Biochemist: The target is the phosphorelay protein LuxU: MKFMNRDKLEQLTREIGQDNIPTLLGIFTGELVTYQTQLSKGDLAEKMTYMKEICHALKSSAASFGAESLCEFAIDIDAQVKGGKLQEDQSKVDRMLENLSETHTCYLEFLESIK

The starting nanobody, numbered sequentially along its chain, is: QVQLQESGGGLVQAGGSLRLSCAASGFTSDSYWDGWYRQAPGKEREFVAWIGPIGVTLYADSVKGRFTISRDNAKNTVYLQMNSLKPEDTAVYYCARFLFSVGPVQLYWGQGTQVTVSS

Structural biologist: Every effect described here rests on how a structure prediction model rates the interface, so structures and outcomes alike are computed, not measured.

Biochemist: The first trial is W50R/G52Y, in the binder's CDR2. Trp50 rests against target Ile27, and Gly52 grazes target Glu31. What happens?

Structural biologist: Predicted affinity is far lower, so the starting design remains the current lead. The variant cannot be placed reliably on LuxU. A charge beside nonpolar Ile27 could be responsible, as could a large ring replacing glycine.

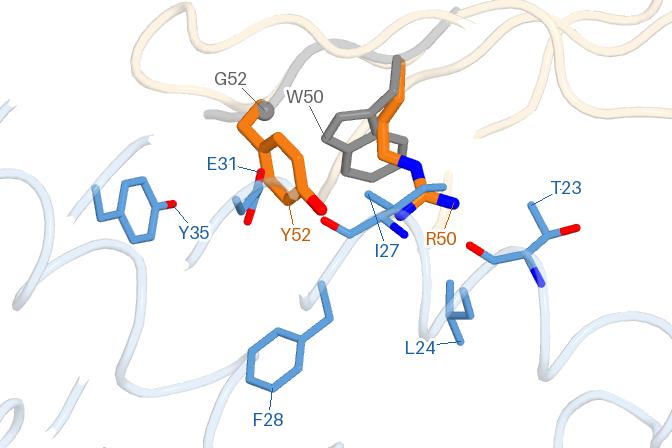
W50R/G52Y overlaid on the earlier pose near target Ile27 and Glu31, with old side chains gray, new ones orange and target residues blue. The close-ups each come from a single predicted structure, whose polar contacts are dashed; the text follows the consensus of the predictions, so the two can differ.

Biochemist: What about F100V, in CDR3? The binder's Phe100 lies across target Ser60, Ser61, Ser64 and Phe65.

Structural biologist: That gives lower predicted affinity. Val100 still meets Ser60 and Ser61, adding a backbone hydrogen bond to Ser60, but loses Ser64 and Phe65. Packing against target Glu15, Ile16 and Tyr35 also slips. Valine may be too short for this patch.

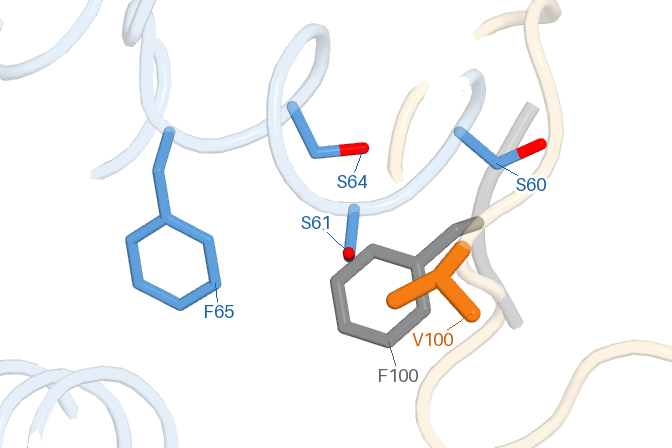
F100V beside target Ser60, Ser61, Ser64 and Phe65.

Biochemist: Next is I54Y/P104A. The binder's Ile54, in CDR2, touches Tyr50, Glu53 and Ile54 of the target, while Pro104 in CDR3 touches target Glu15.

Structural biologist: Predicted affinity is much lower, and no dependable binding geometry emerges. Tyrosine might crowd its neighbors, or losing proline might loosen CDR3, but the pair leaves the cause open.

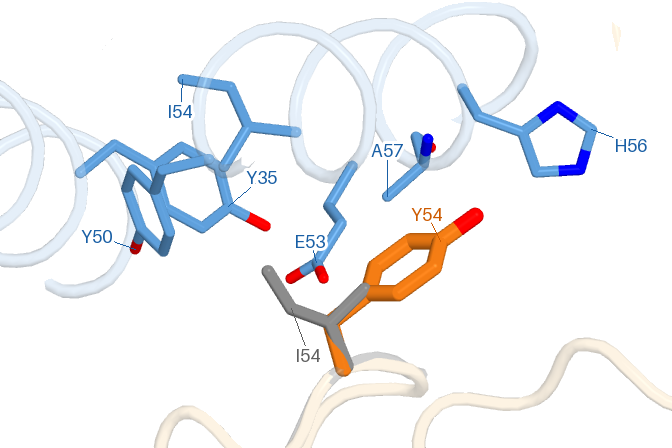
I54Y overlaid on the earlier pose near target Tyr35, Tyr50, Glu53 and Ile54.

Biochemist: And I54K alone, replacing that same isoleucine beside target Glu53?

Structural biologist: It comes out far lower in predicted affinity. Lys54 forms a salt bridge with Glu53 and meets target Tyr35 and Ala57, but leaves target Tyr50 and Ile54. The ion pair probably cannot repay the cost of stripping water from a charge in partly nonpolar surroundings.

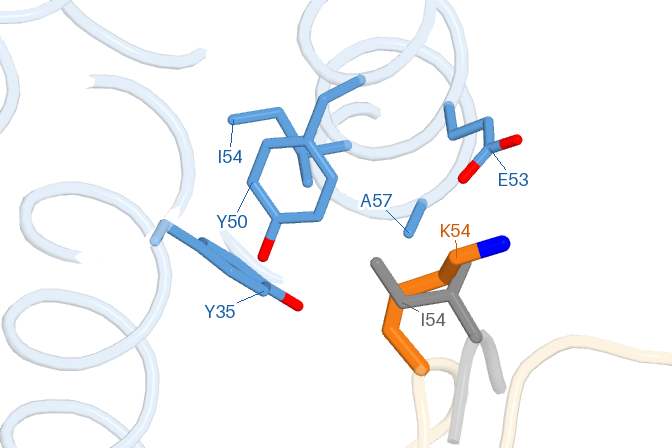
I54K among target Tyr35, Glu53, Ile54 and Ala57.

Biochemist: How does V56L fare? The binder's Val56, also in CDR2, sits against target Thr34 and Tyr35.

Structural biologist: With leucine, predicted affinity is lower. Leu56 lies against target Glu31 instead of those two residues, suggesting that the longer side chain cannot settle where valine does.

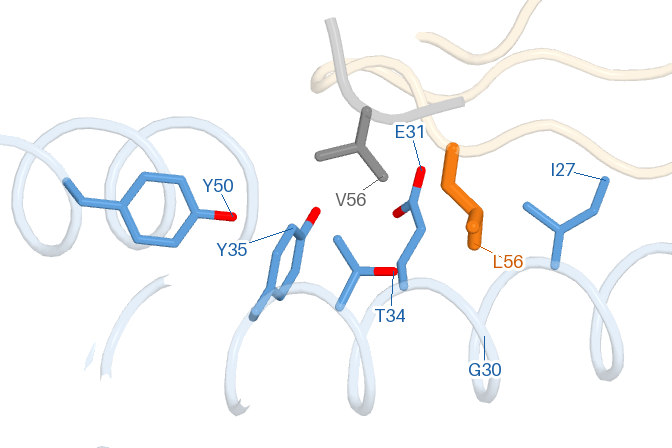
V56L near target Glu31, Thr34 and Tyr35.

Biochemist: Then comes G52V/L107N. Binder Gly52 just reaches target Glu31, and Leu107 in CDR3 brushes target Asn20.

Structural biologist: The pair has far lower predicted affinity, with no trustworthy pose to inspect. Branched valine could be awkward at position 52, and asparagine removes nonpolar surface at 107. Either could matter.

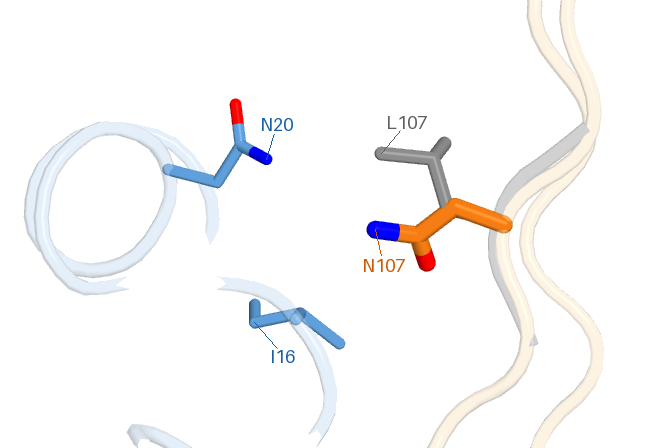
L107N overlaid on the earlier pose near target Ile16 and Asn20.

Biochemist: What does S31T do? The binder's Ser31, in CDR1, has only a glancing contact with target Ser60.

Structural biologist: Predicted affinity is essentially unchanged, and the substitution is not kept. Thr31 skims target His56 and Ser60, so its extra methyl group probably buries little surface.

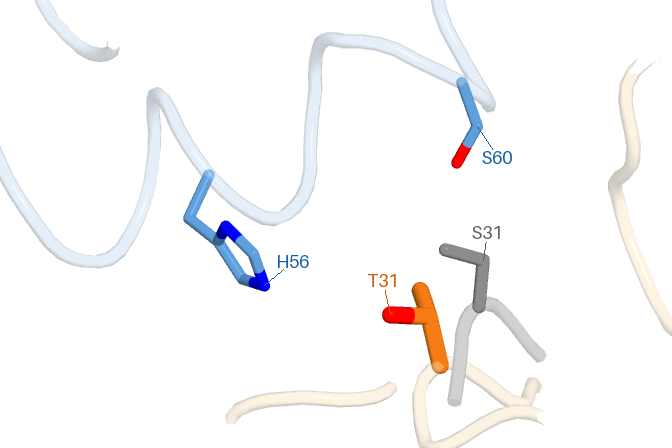
S31T beside target His56 and Ser60.

Biochemist: S31N/G52H changes two of those lightly engaged binder residues, the serine by target Ser60 and the glycine by target Glu31. What follows?

Structural biologist: Much lower predicted affinity, and an uncertain placement of the nanobody. Histidine's bulk at position 52 is a plausible cause, though a contribution from Asn31 cannot be excluded.

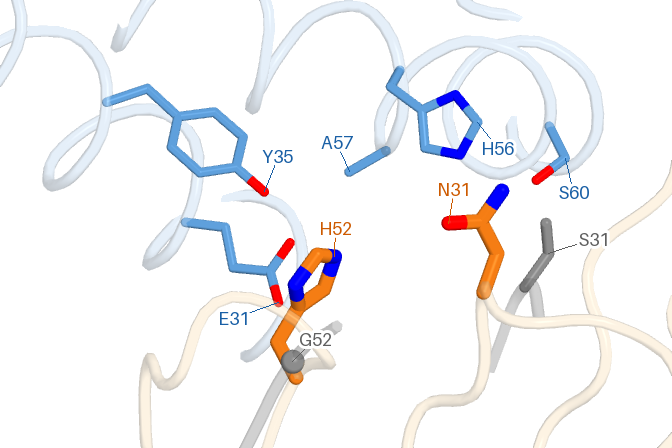
S31N/G52H with target Glu31, Tyr35, His56 and Ser60.

Biochemist: How about G52D/P104L, replacing the binder's glycine near target Glu31 and its proline against target Glu15?

Structural biologist: Here predicted affinity is lower. Asp52 hydrogen-bonds to target Tyr35 but presses a negative charge against Glu31, while Leu104 hardly reaches Glu15. Charge repulsion and the missing proline may both contribute.

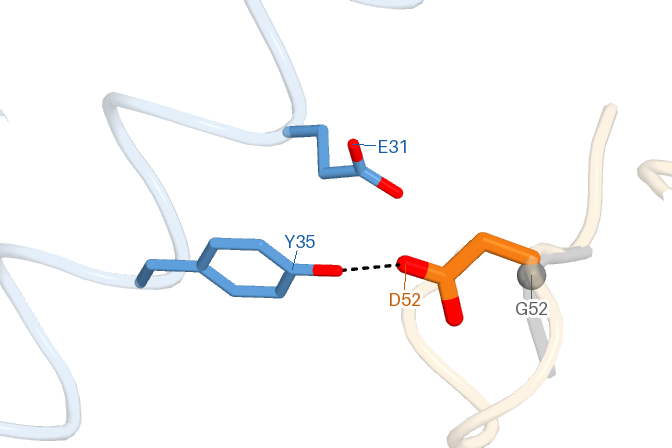
G52D beside target Glu31 and Tyr35.

Biochemist: Next is S101F. The binder's Ser101, in CDR3, lightly touches target Ser64.

Structural biologist: Predicted affinity stays about level, so serine remains. Phe101 makes the same marginal contact, and its ring apparently finds nothing substantial to cover.

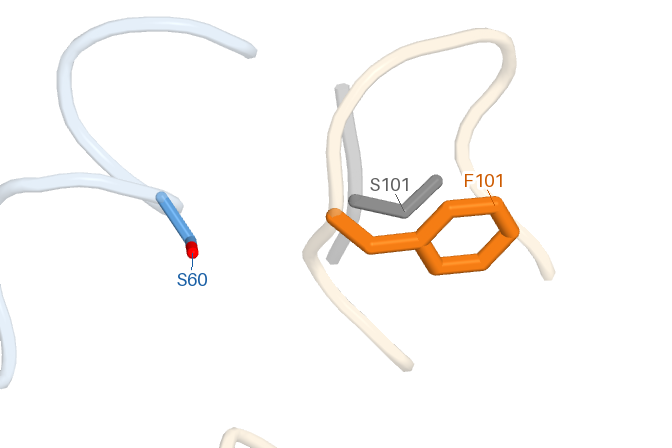
S101F shown with target Ser60.

Biochemist: What about G52R by itself, at the binder glycine bordering target Glu31?

Structural biologist: Predicted affinity is far lower, and the starting design is still the current lead. No convincing pose appears, despite the opposite charges. This time position 52 alone is responsible, probably because there is too little room for arginine.

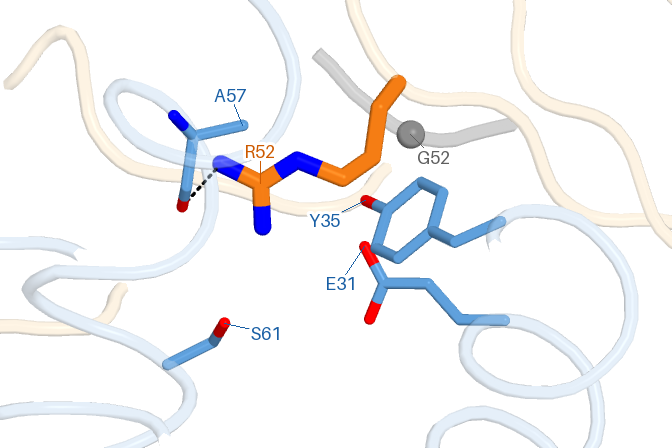
G52R with target Glu31, Tyr35, Ala57 and Ser61.

Biochemist: G52A/F100L changes that glycine together with the binder's phenylalanine over target Ser60, Ser61, Ser64 and Phe65. How does it compare?

Structural biologist: Predicted affinity is higher, and this becomes the current lead. Ala52 nestles against target Glu31, while Leu100 retains Ser60 and Ser61. Binder Phe98 gains target Leu12 and Phe65, and binder Trp50 gains target Leu24, although the same contacts with Glu15, Ile16 and Tyr35 slip as with F100V. A methyl group may fill a small gap at 52, and leucine may let its neighbors settle closer. Neither substitution appears alone, so the credit belongs to the pair.

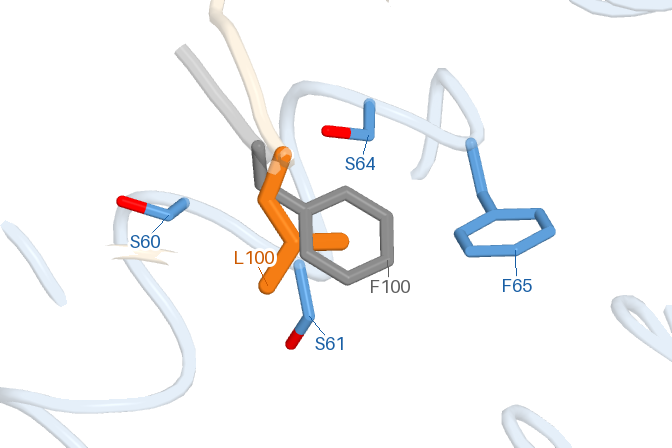
F100L beside target Ser60, Ser61, Ser64 and Phe65.

Biochemist: On that background comes I54L. The binder's Ile54 now contacts target Tyr35 and Ile54.

Structural biologist: The result is higher predicted affinity, so Leu54 joins the current lead. It holds both contacts and adds target Glu53. Moving the branch point outward seems to improve the fit while keeping the side chain nonpolar, unlike lysine, and smaller than tyrosine.

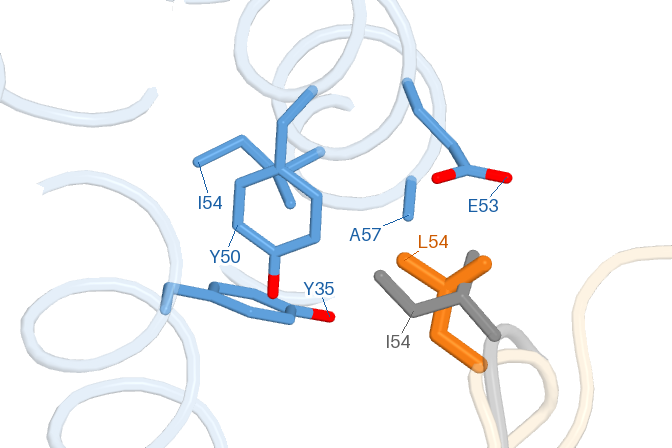
I54L among target Tyr35, Glu53 and Ile54.

Biochemist: What happens with P104N? In the current lead, the binder's Pro104 only grazes target Glu15.

Structural biologist: Predicted affinity ends up far lower, and proline stays. Asn104 has no persistent partner on the target. Binder Val105 loses its packing and backbone hydrogen bond with Glu15, and binder Phe98 loses target Leu12. Proline's restricted backbone probably shapes the loop so that its neighbors can make their contacts.

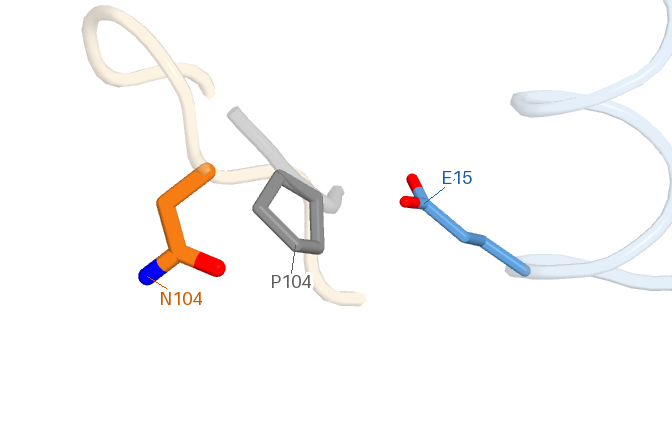
P104N near target Glu15.

Biochemist: And G103W, next door in CDR3? Binder Gly103 makes a backbone hydrogen bond with target Lys8.

Structural biologist: There is little change in predicted affinity, so it is not carried forward. Trp103 lies along target Lys8, Gln11 and Glu15, but the hydrogen bond goes, as does some CDR3 packing against target Ala63 and Ser64. Binder Glu44 also approaches the like-charged target Asp19. Gains and losses may cancel.

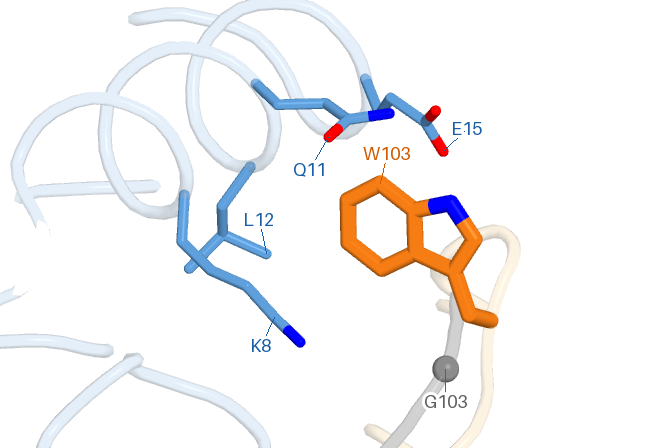
G103W beside target Lys8, Gln11, Leu12 and Glu15.

Biochemist: Then V105S. The binder's Val105 touches target Leu12, Glu15 and Ser64, with a backbone hydrogen bond to Glu15.

Structural biologist: Predicted affinity is about the same, and the current lead keeps valine. Ser105 gives up the packing but preserves the hydrogen bond. Binder Leu107 picks up target Ile16, while binder Leu54 loses target Glu53. The backbone may matter more here than the side chain.

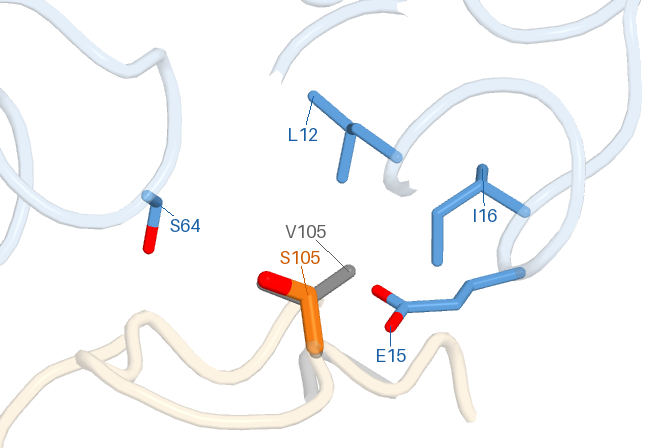
V105S with target Leu12, Glu15, Ile16 and Ser64.

Biochemist: What about W33Y, in CDR1? The binder's Trp33 sits against target Leu24, Ile27, Phe28, Glu31 and Phe65.

Structural biologist: Tyrosine gives higher predicted affinity and is kept. Tyr33 retains all those partners except Phe28 and hydrogen-bonds to Glu31, as tryptophan does in the starting design but no longer does just before this substitution. Binder Leu107 gains target Ile16, while binder Ser31 loses a hydrogen bond to target Ser60. The phenol seems well suited to covering a nonpolar patch with a carboxylate at its edge.

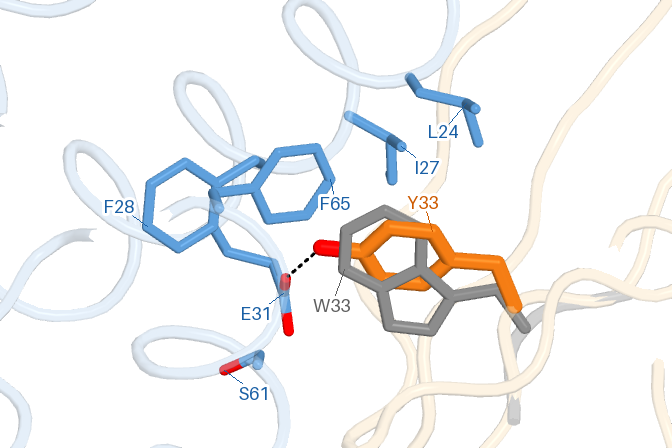
W33Y among target Leu24, Ile27, Phe28, Glu31 and Phe65.

Biochemist: Which design is best overall?

Structural biologist: It is W33Y/G52A/I54L/F100L, with a confidently modelled interface and far higher predicted affinity than the start: QVQLQESGGGLVQAGGSLRLSCAASGFTSDSYYDGWYRQAPGKEREFVAWIAPLGVTLYADSVKGRFTISRDNAKNTVYLQMNSLKPEDTAVYYCARFLLSVGPVQLYWGQGTQVTVSS

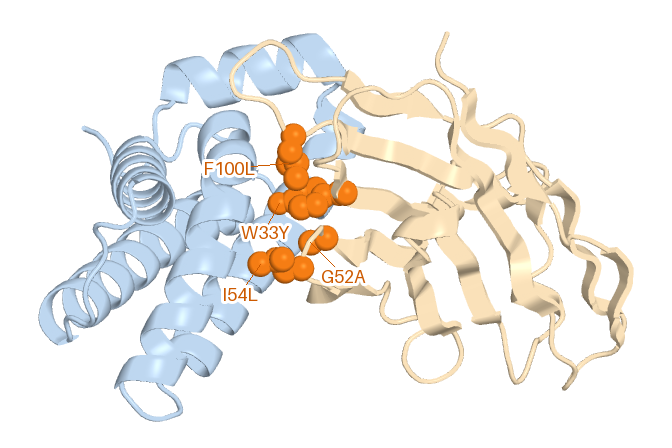
The final complex, with LuxU pale blue, the nanobody pale orange and the W33Y/G52A/I54L/F100L side chains as orange spheres.

Biochemist: So what does LuxU want from a binder?

Structural biologist: The predictions favor closely fitted, mostly nonpolar side chains across its helices. At the center, the binder's aromatic Tyr33, Trp50 and Phe98 together cover target Leu24, Ile27 and Phe65, with Tyr33 also hydrogen-bonding to Glu31. Binder Tyr37, Phe47 and Leu58 gather around target Thr23, though no trial varies them.

In CDR2, the favored residues are a small alanine at 52, leucine at 54 and compact valine at 56. In CDR3, they are leucine at 100, seen only alongside Ala52, and proline at 104, which appears to support the backbone hydrogen bond from position 105 to target Glu15. Binder positions 31, 101, 103 and 105 each tolerate the substitution tried there alone, without benefit.

The predictions argue against anything larger than alanine at 52, although only arginine is examined in isolation. They also disfavor lysine at 54, leucine at 56, valine at 100 and replacing Pro104. Beside target Glu31 and Glu53, modest nonpolar side chains are predicted to serve better than long ones of opposite charge.